Biochemist: This site on the GYD domain-containing protein from Pseudonocardiaceae puts small, greasy helix side chains beside a polar strand. How does a minibinder cover the first while satisfying the second?

The target is: MAKFAIFFSYKPETWDRMMMKPGERTAAVRQLTESVGGSLESVYYMLGDRDGFVVFDVPDTSTAAAVSVAVTSTGAFSHLETRQLIAAEDLPSLLEKAASARESYRRPGD

The starting binder is: SATERLIRRLQRQIAAKVAEIESLDRQLAAAANSGAGDALDQIRRIMRQIAEGWSQFNRLKMRLSEALQRL

Co-folded model of the target and the binder:
């Protein structure tokens, strides 16, 4: 599983519809991510330039791209940005493993 | 139509960008396991390339959505 975030902003007309039917958007995103073998981890709405972001897991990069295109094609968003994530617990191991490998490797003939 | 030609071009560019990111994902894994003396530098460079790849993907995807709405 690979972890991704999508940061989004709704179009003004989407906001109007949301005020009439709160909660439907989260259920649709959950169903979409599950339909491609993934899972929705969390949804947050934000104060500021962007309206929110979601965090989700999917099998691979091409699946994440497919989710992003599908959500974008609804026409509901003025901004939609997919970012690949590294979980915090995975970063030290990646760096230590690479650092250990670098220390073990020395240039031949020096 | 011009719009239909643009849509097909954007779809190809998006597919190519996804393939590029997938290749970078494999290169990242290889760098992490390589034993090379410059592995940390390679990892940092590849991580930046992946981030840039997603930035380009995001721009292309929005252009595609806009073109589809004109169709």
């Amino acid at each position: 599983m690979a972890k991704f975030a999508i940061f989004f902003s709704y179009k003004p007309e989407t906001w109007d519809r949301m005020m009439m039917k709160p909660g439907e958007r989260t259920a649709a995103v959950r169903q979409l991510t599950e339909s491609v073998g993934g899972s929705l981890e969390s949804v947050y709405y934000m104060l500021g330039d962007r309206d929110g972001f979601v965090v989700f897991d999917v099998p691979d990069t091409s699946t994440a791209a497919a989710v992003s295109v599908a959500v974008t094609s609804t026409g509901a968003f003025s901004h939609l940005e997919t970012r690949q994530l590294i979980a915090a617990e995975d970063l030290p191991s990646l760096l230590e493993k690479a650092a250990s490998a670098r220390e073990s490797y020395r240039r031949p003939g020096d | 139509s011009a719009t239909e030609r643009l849509i097909r071009r954007l779809q190809r560019q998006i597919a190519a960008k996804v393939a590029e990111i997938e290749s970078l994902d494999r290169q990242l894994a290889a760098a992490a396991n390589s034993g090379a003396g410059d592995a940390l530098d390679q990892i940092r460079r590849i991580m930046r390339q992946i981030a840039e790849g997603w930035s380009q993907f995001n721009r292309l995807k929005m252009r595609l959505s806009e073109a589809l709405q004109r169709l």

Structural biologist: Every structure and effect I describe is computed, with no binding measurements behind it. Two binder helices meet the site, and each round is compared with the baseline, the best design so far.

Biochemist: The first round makes two binder mutations, E to A at position 22 and A to T at position 32. Do they strengthen or weaken the complex?

Structural biologist: E22 rests on target T61 and hydrogen-bonds to S62, while A32 grazes target L94, K97 and A98. The pair is predicted to weaken it. No reliable pose emerges. Losing the glutamate's hydrogen bonds may matter, but the mutations can't be judged separately.

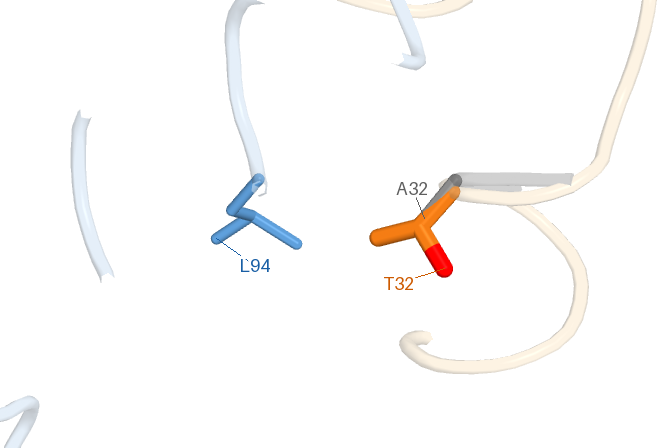
A to T at position 32 beside target L94, with the old side chain gray, the new one orange and the target blue. These views use one predicted model apiece and draw its polar contacts as dashes; only those that persist from model to model count as bonds in the text.

Biochemist: What would you expect from F to R at position 57?

Structural biologist: F57 lies against target A65, S68 and V69. Expect much weaker binding. The variant can't be placed with confidence, probably because a charged group suits this largely nonpolar patch poorly.

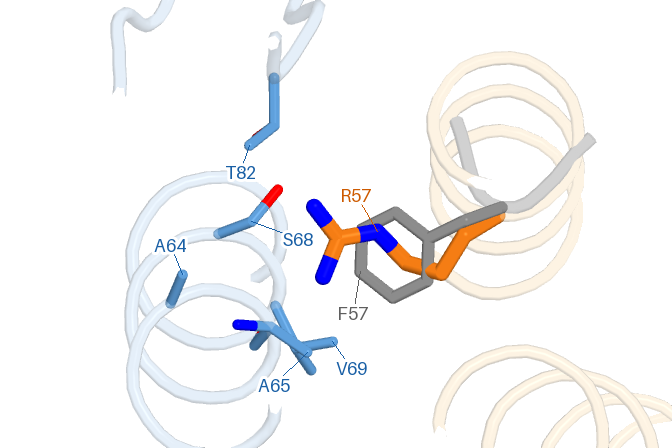
F to R at position 57, overlaid on the baseline pose near target A65, S68 and V69.

Biochemist: Does V to Q at position 18, with M to E at position 62, improve binding, or is it a liability?

Structural biologist: V18 touches target S62 and A65, and M62 skims target T72, F77, S78 and L80. The pair is a large predicted liability. The pose becomes uncertain. Both mutations add polar groups that may be costly to bury, and either could be responsible.

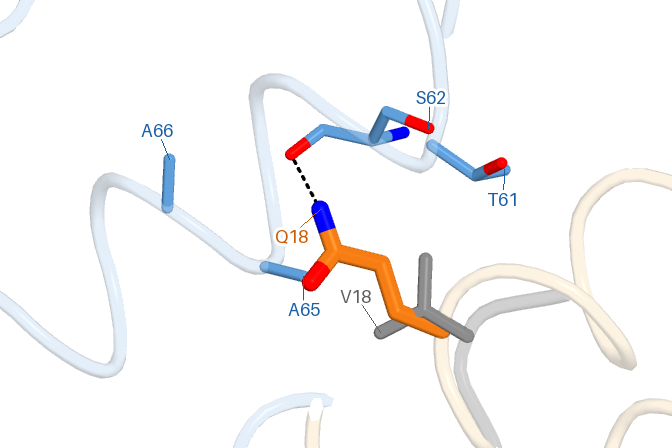
V to Q at position 18, near target S62 and A65.

Biochemist: Do N to Q at position 58 and K to Y at position 61 strengthen or weaken the complex?

Structural biologist: N58 contacts target E81 and hydrogen-bonds to the T82 backbone. K61 lies along target S68, T72 and L80, bonding to the L80 backbone. Together they greatly weaken the modelled complex, leaving no dependable pose. Backbone bonds need precise reach, which either replacement could upset.

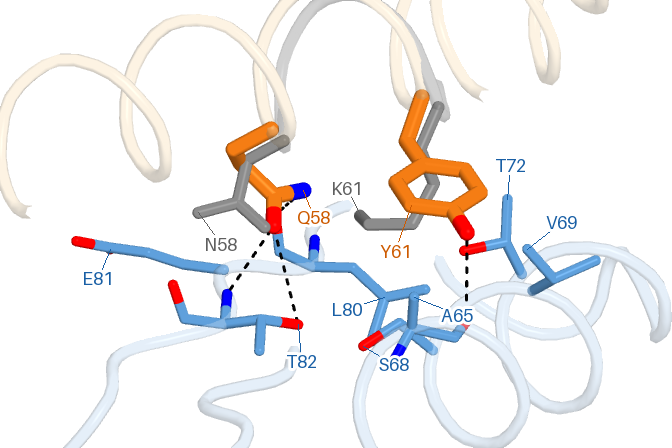
N to Q at position 58 and K to Y at position 61, near target T72, L80, E81 and T82.

Biochemist: What should I expect from N to Q at position 33?

Structural biologist: N33 hydrogen-bonds to target K97. Expect roughly unchanged binding, so the baseline stays. Q33 only brushes K97, suggesting that bond matters little. Elsewhere, binder M47 meets target I86, and binder E22 loses a bond to target S62.

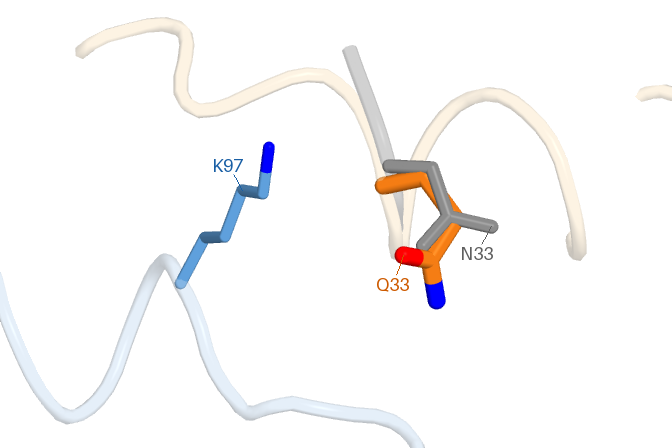
N to Q at position 33, beside target K97.

Biochemist: Is L to Q at position 68 an improvement or a liability?

Structural biologist: L68 has no consistent target contact. The mutation improves predicted binding and joins the baseline. Q68 grazes target S73, binder M47 settles against target I86, and binder K61 stops packing against target L80. A polar amide may suit this edge position, though the contacts offer no clear explanation.

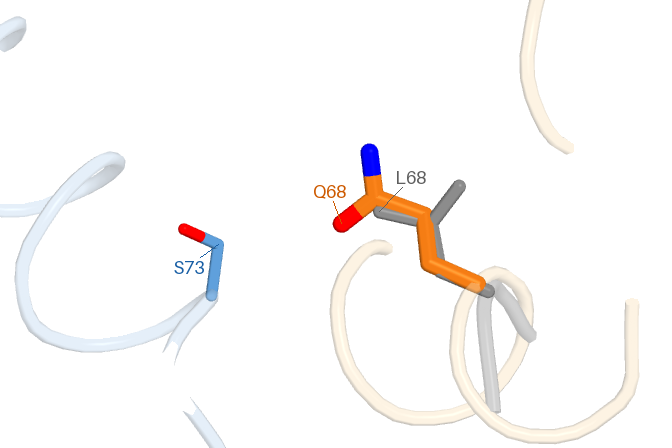
L to Q at position 68, beside target S73.

Biochemist: Does A to G at position 51 strengthen or weaken the complex?

Structural biologist: A51 has no regular partner on the target. Glycine strengthens the computed complex and is carried forward. Its backbone and binder S55 both hydrogen-bond to target R83, while binder W54 loses touch with target A64. Glycine usually destabilizes helices, but removing the methyl may let the arginine approach.

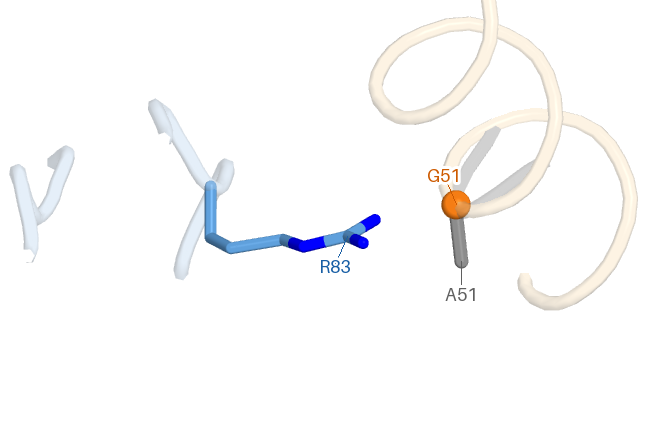
A to G at position 51, beside target R83.

Biochemist: What would you expect with N to Y at position 58?

Structural biologist: N58 still touches target E81 and bonds to the T82 backbone. Expect far weaker binding. There is no trustworthy pose to inspect, but a bulky ring probably can't reproduce the short amide's bond to the strand.

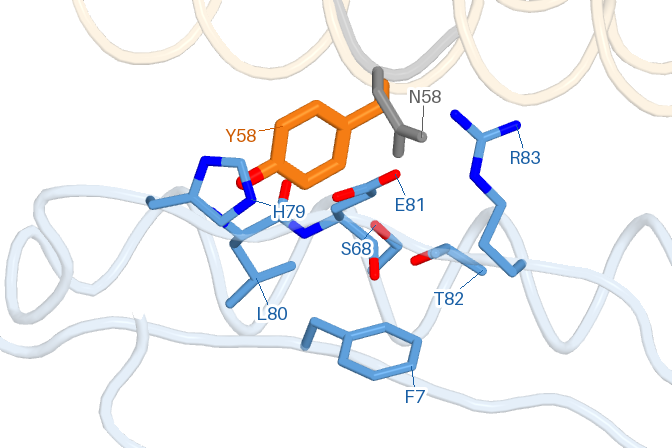
N to Y at position 58, overlaid on the baseline pose near target L80, E81 and T82.

Biochemist: Does W to Q at position 54 help, or is it a liability?

Structural biologist: W54 spans target F4, T61, A65, T82 and Q84, and hydrogen-bonds to Q84. It's a severe liability in the prediction. Q54 leans on target R83 instead. Binder D25 loses its bond to target Q84 and binder K61 leaves target V69, although binder S65 gains packing against target T72. Glutamine presumably can't fill the space the indole occupies between helix and strands.

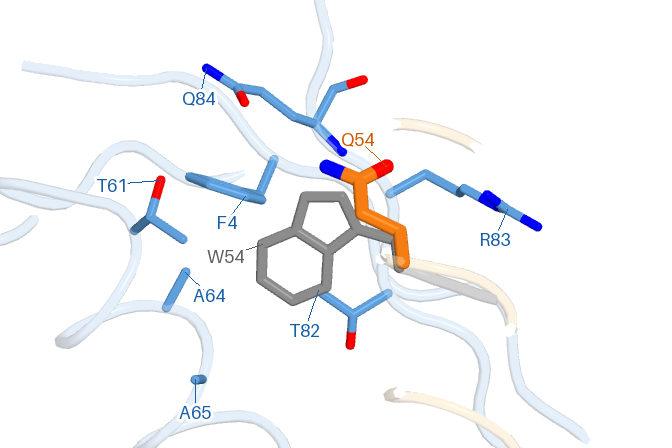
W to Q at position 54, among target F4, A65, T82, R83 and Q84.

Biochemist: Do I to M at position 21 and K to A at position 61 make the complex stronger or weaker?

Structural biologist: I21 touches target T61. K61 contacts target S68, V69 and T72, bonding to T72 and the L80 backbone. The complex is predicted to be stronger, and both mutations enter the baseline. M21 stays against T61, while A61 hardly reaches T72.

Binder E22 gains a bond to target S62, and binder W54 and M62 pick up target A64 and S78, respectively. Binder D25 and W54 lose their bonds to target Q84, as does G51 to target R83. A shorter side chain may let the helix settle differently, but neither mutation can take sole credit.

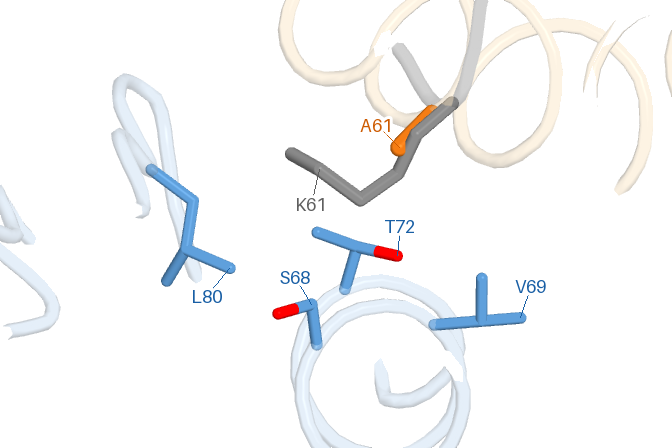
K to A at position 61, near target S68, V69, T72 and L80.

Biochemist: What do you expect from D to Y at position 25 plus G to D at position 37?

Structural biologist: D25 hydrogen-bonds to target T61, and G37, in the binder's loop, skims target A101, R102 and Y105. Expect much weaker binding. Y25 rests against target Q84, D37 grazes R102, and binder G51 and S55 bond to target R83. The cost could come from the lost T61 bond, reduced loop flexibility or both.

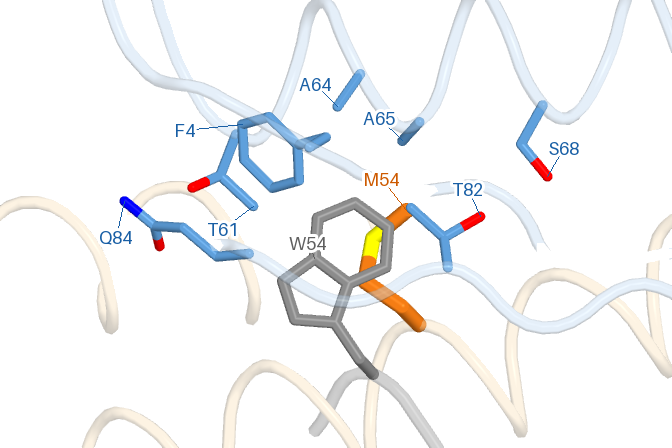
W to M at position 54, among target F4, A64, A65 and T82.

Biochemist: That takes one round out of turn. Just before it, on the same baseline, come L to V at position 40 and W to M at position 54. Are they a help or a liability?

Structural biologist: L40 nestles against target L95, A98 and R102, and W54 against target F4, A64, A65 and T82. They are a large predicted liability, with no convincing pose. Both replacements are hydrophobic but smaller, so size and shape probably matter, though their effects can't be separated.

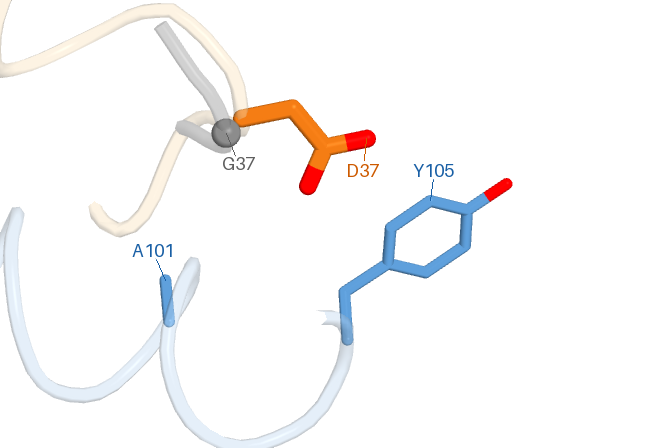
G to D at position 37, near target A101 and Y105.

Biochemist: Does S to L at position 65 strengthen or weaken the complex?

Structural biologist: S65 touches target T72 and hydrogen-bonds to its backbone. Leucine weakens the modelled complex. L65 contacts target T72 and G75, while binder M62 comes away from target S78. The added nonpolar surface apparently doesn't repay the loss of the hydroxyl's bond.

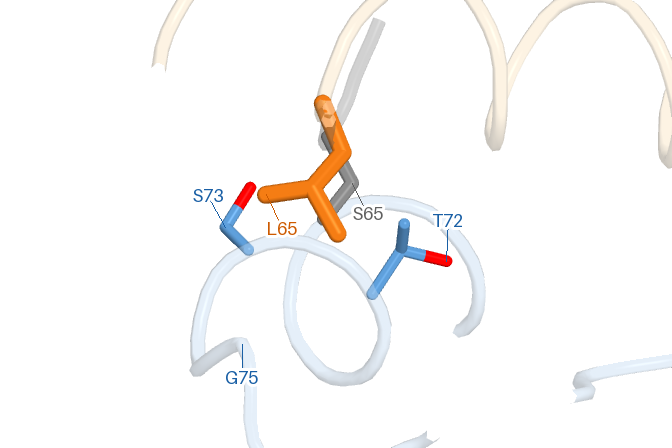
S to L at position 65, near target T72, S73 and G75.

Biochemist: What would you expect from I to V at position 46?

Structural biologist: I46 makes no lasting contact with the target. Expect about the same binding, and the baseline stands. Valine makes none either, so the missing carbon probably has little bearing on the interface.

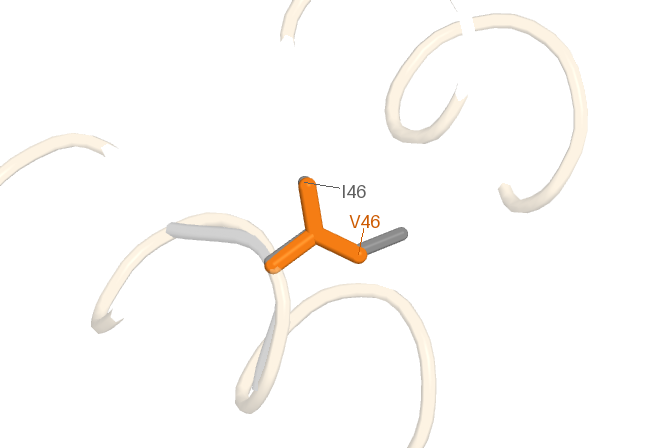
I to V at position 46, with no target residue close enough to draw.

Biochemist: On the current baseline, is N to Y at position 58 an improvement or a liability?

Structural biologist: N58 retains its contact with target E81 and its bond to the T82 backbone. Tyrosine is again a major predicted liability. Here it lies against target H79 and L80, while binder E22 bonds to the target's S62 backbone and binder S55 to target R83. Those gains seem unable to replace the asparagine's hold on the strand.

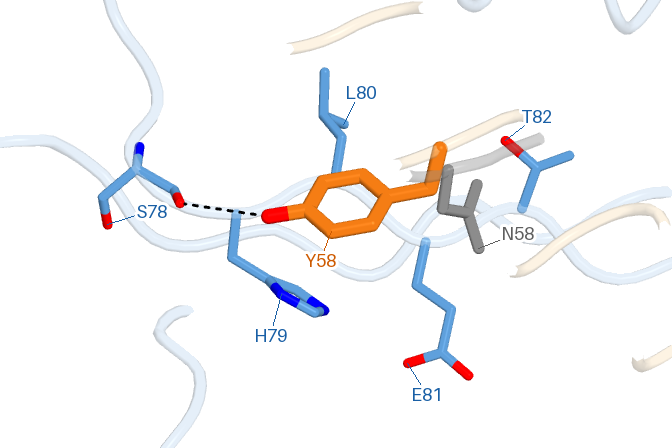
N to Y at position 58, near target H79, L80, E81 and T82.

Biochemist: Does D to E at position 41 strengthen or weaken the complex?

Structural biologist: D41 forms a salt bridge with target R102. The mutation is predicted to do neither, and isn't kept. E41 preserves the bridge, though binder M62 loses contact with target S78. Either length of acid seems able to reach the flexible arginine.

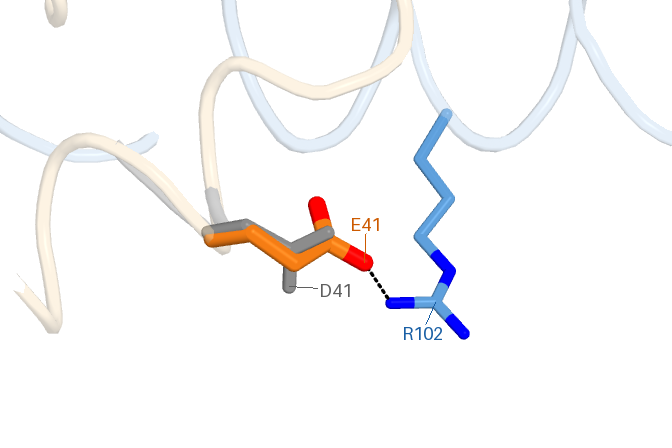
D to E at position 41, beside target R102.

Biochemist: Which design comes out best overall?

Structural biologist: The one carrying L to Q at position 68, A to G at position 51, I to M at position 21 and K to A at position 61. Its predicted binding is far better than the starting binder's, and its interface is modelled with confidence.

Its sequence is: SATERLIRRLQRQIAAKVAEMESLDRQLAAAANSGAGDALDQIRRIMRQIGEGWSQFNRLAMRLSEAQQRL

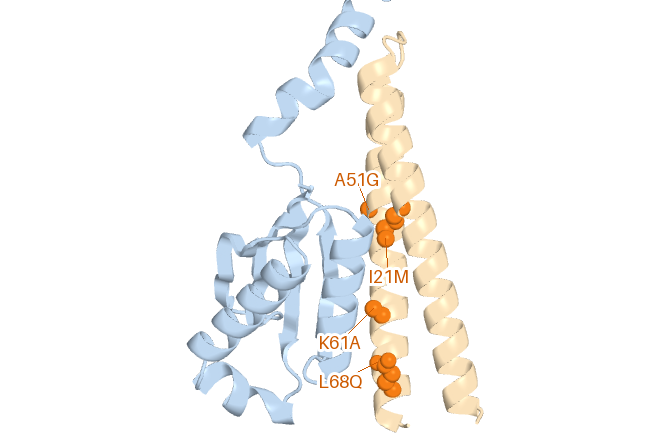
The whole final complex, with the target pale blue, the binder pale orange and side chains that differ from the start as orange spheres.

Biochemist: So what does this target want from a binder?

Structural biologist: The predictions favor an aromatic core, with binder W54 against target F4, A64, A65 and T82, and binder F57 over target A65, S68 and V69. Beside it they favor short polar side chains that bond to the target's backbone: N58 to T82 and S65 to T72. Glycine suits binder position 51, glutamine suits 68, and either acid serves at 41. Alanine at 61 is favored together with methionine at 21.

Binder V18, E22, D25, L40 and M62 look worth keeping, though that evidence comes only from paired mutations. The predictions argue against shrinking W54, putting a positive charge at 57, or trading the backbone bonds at 58 and 65 for bulk, even when the larger residue finds new contacts.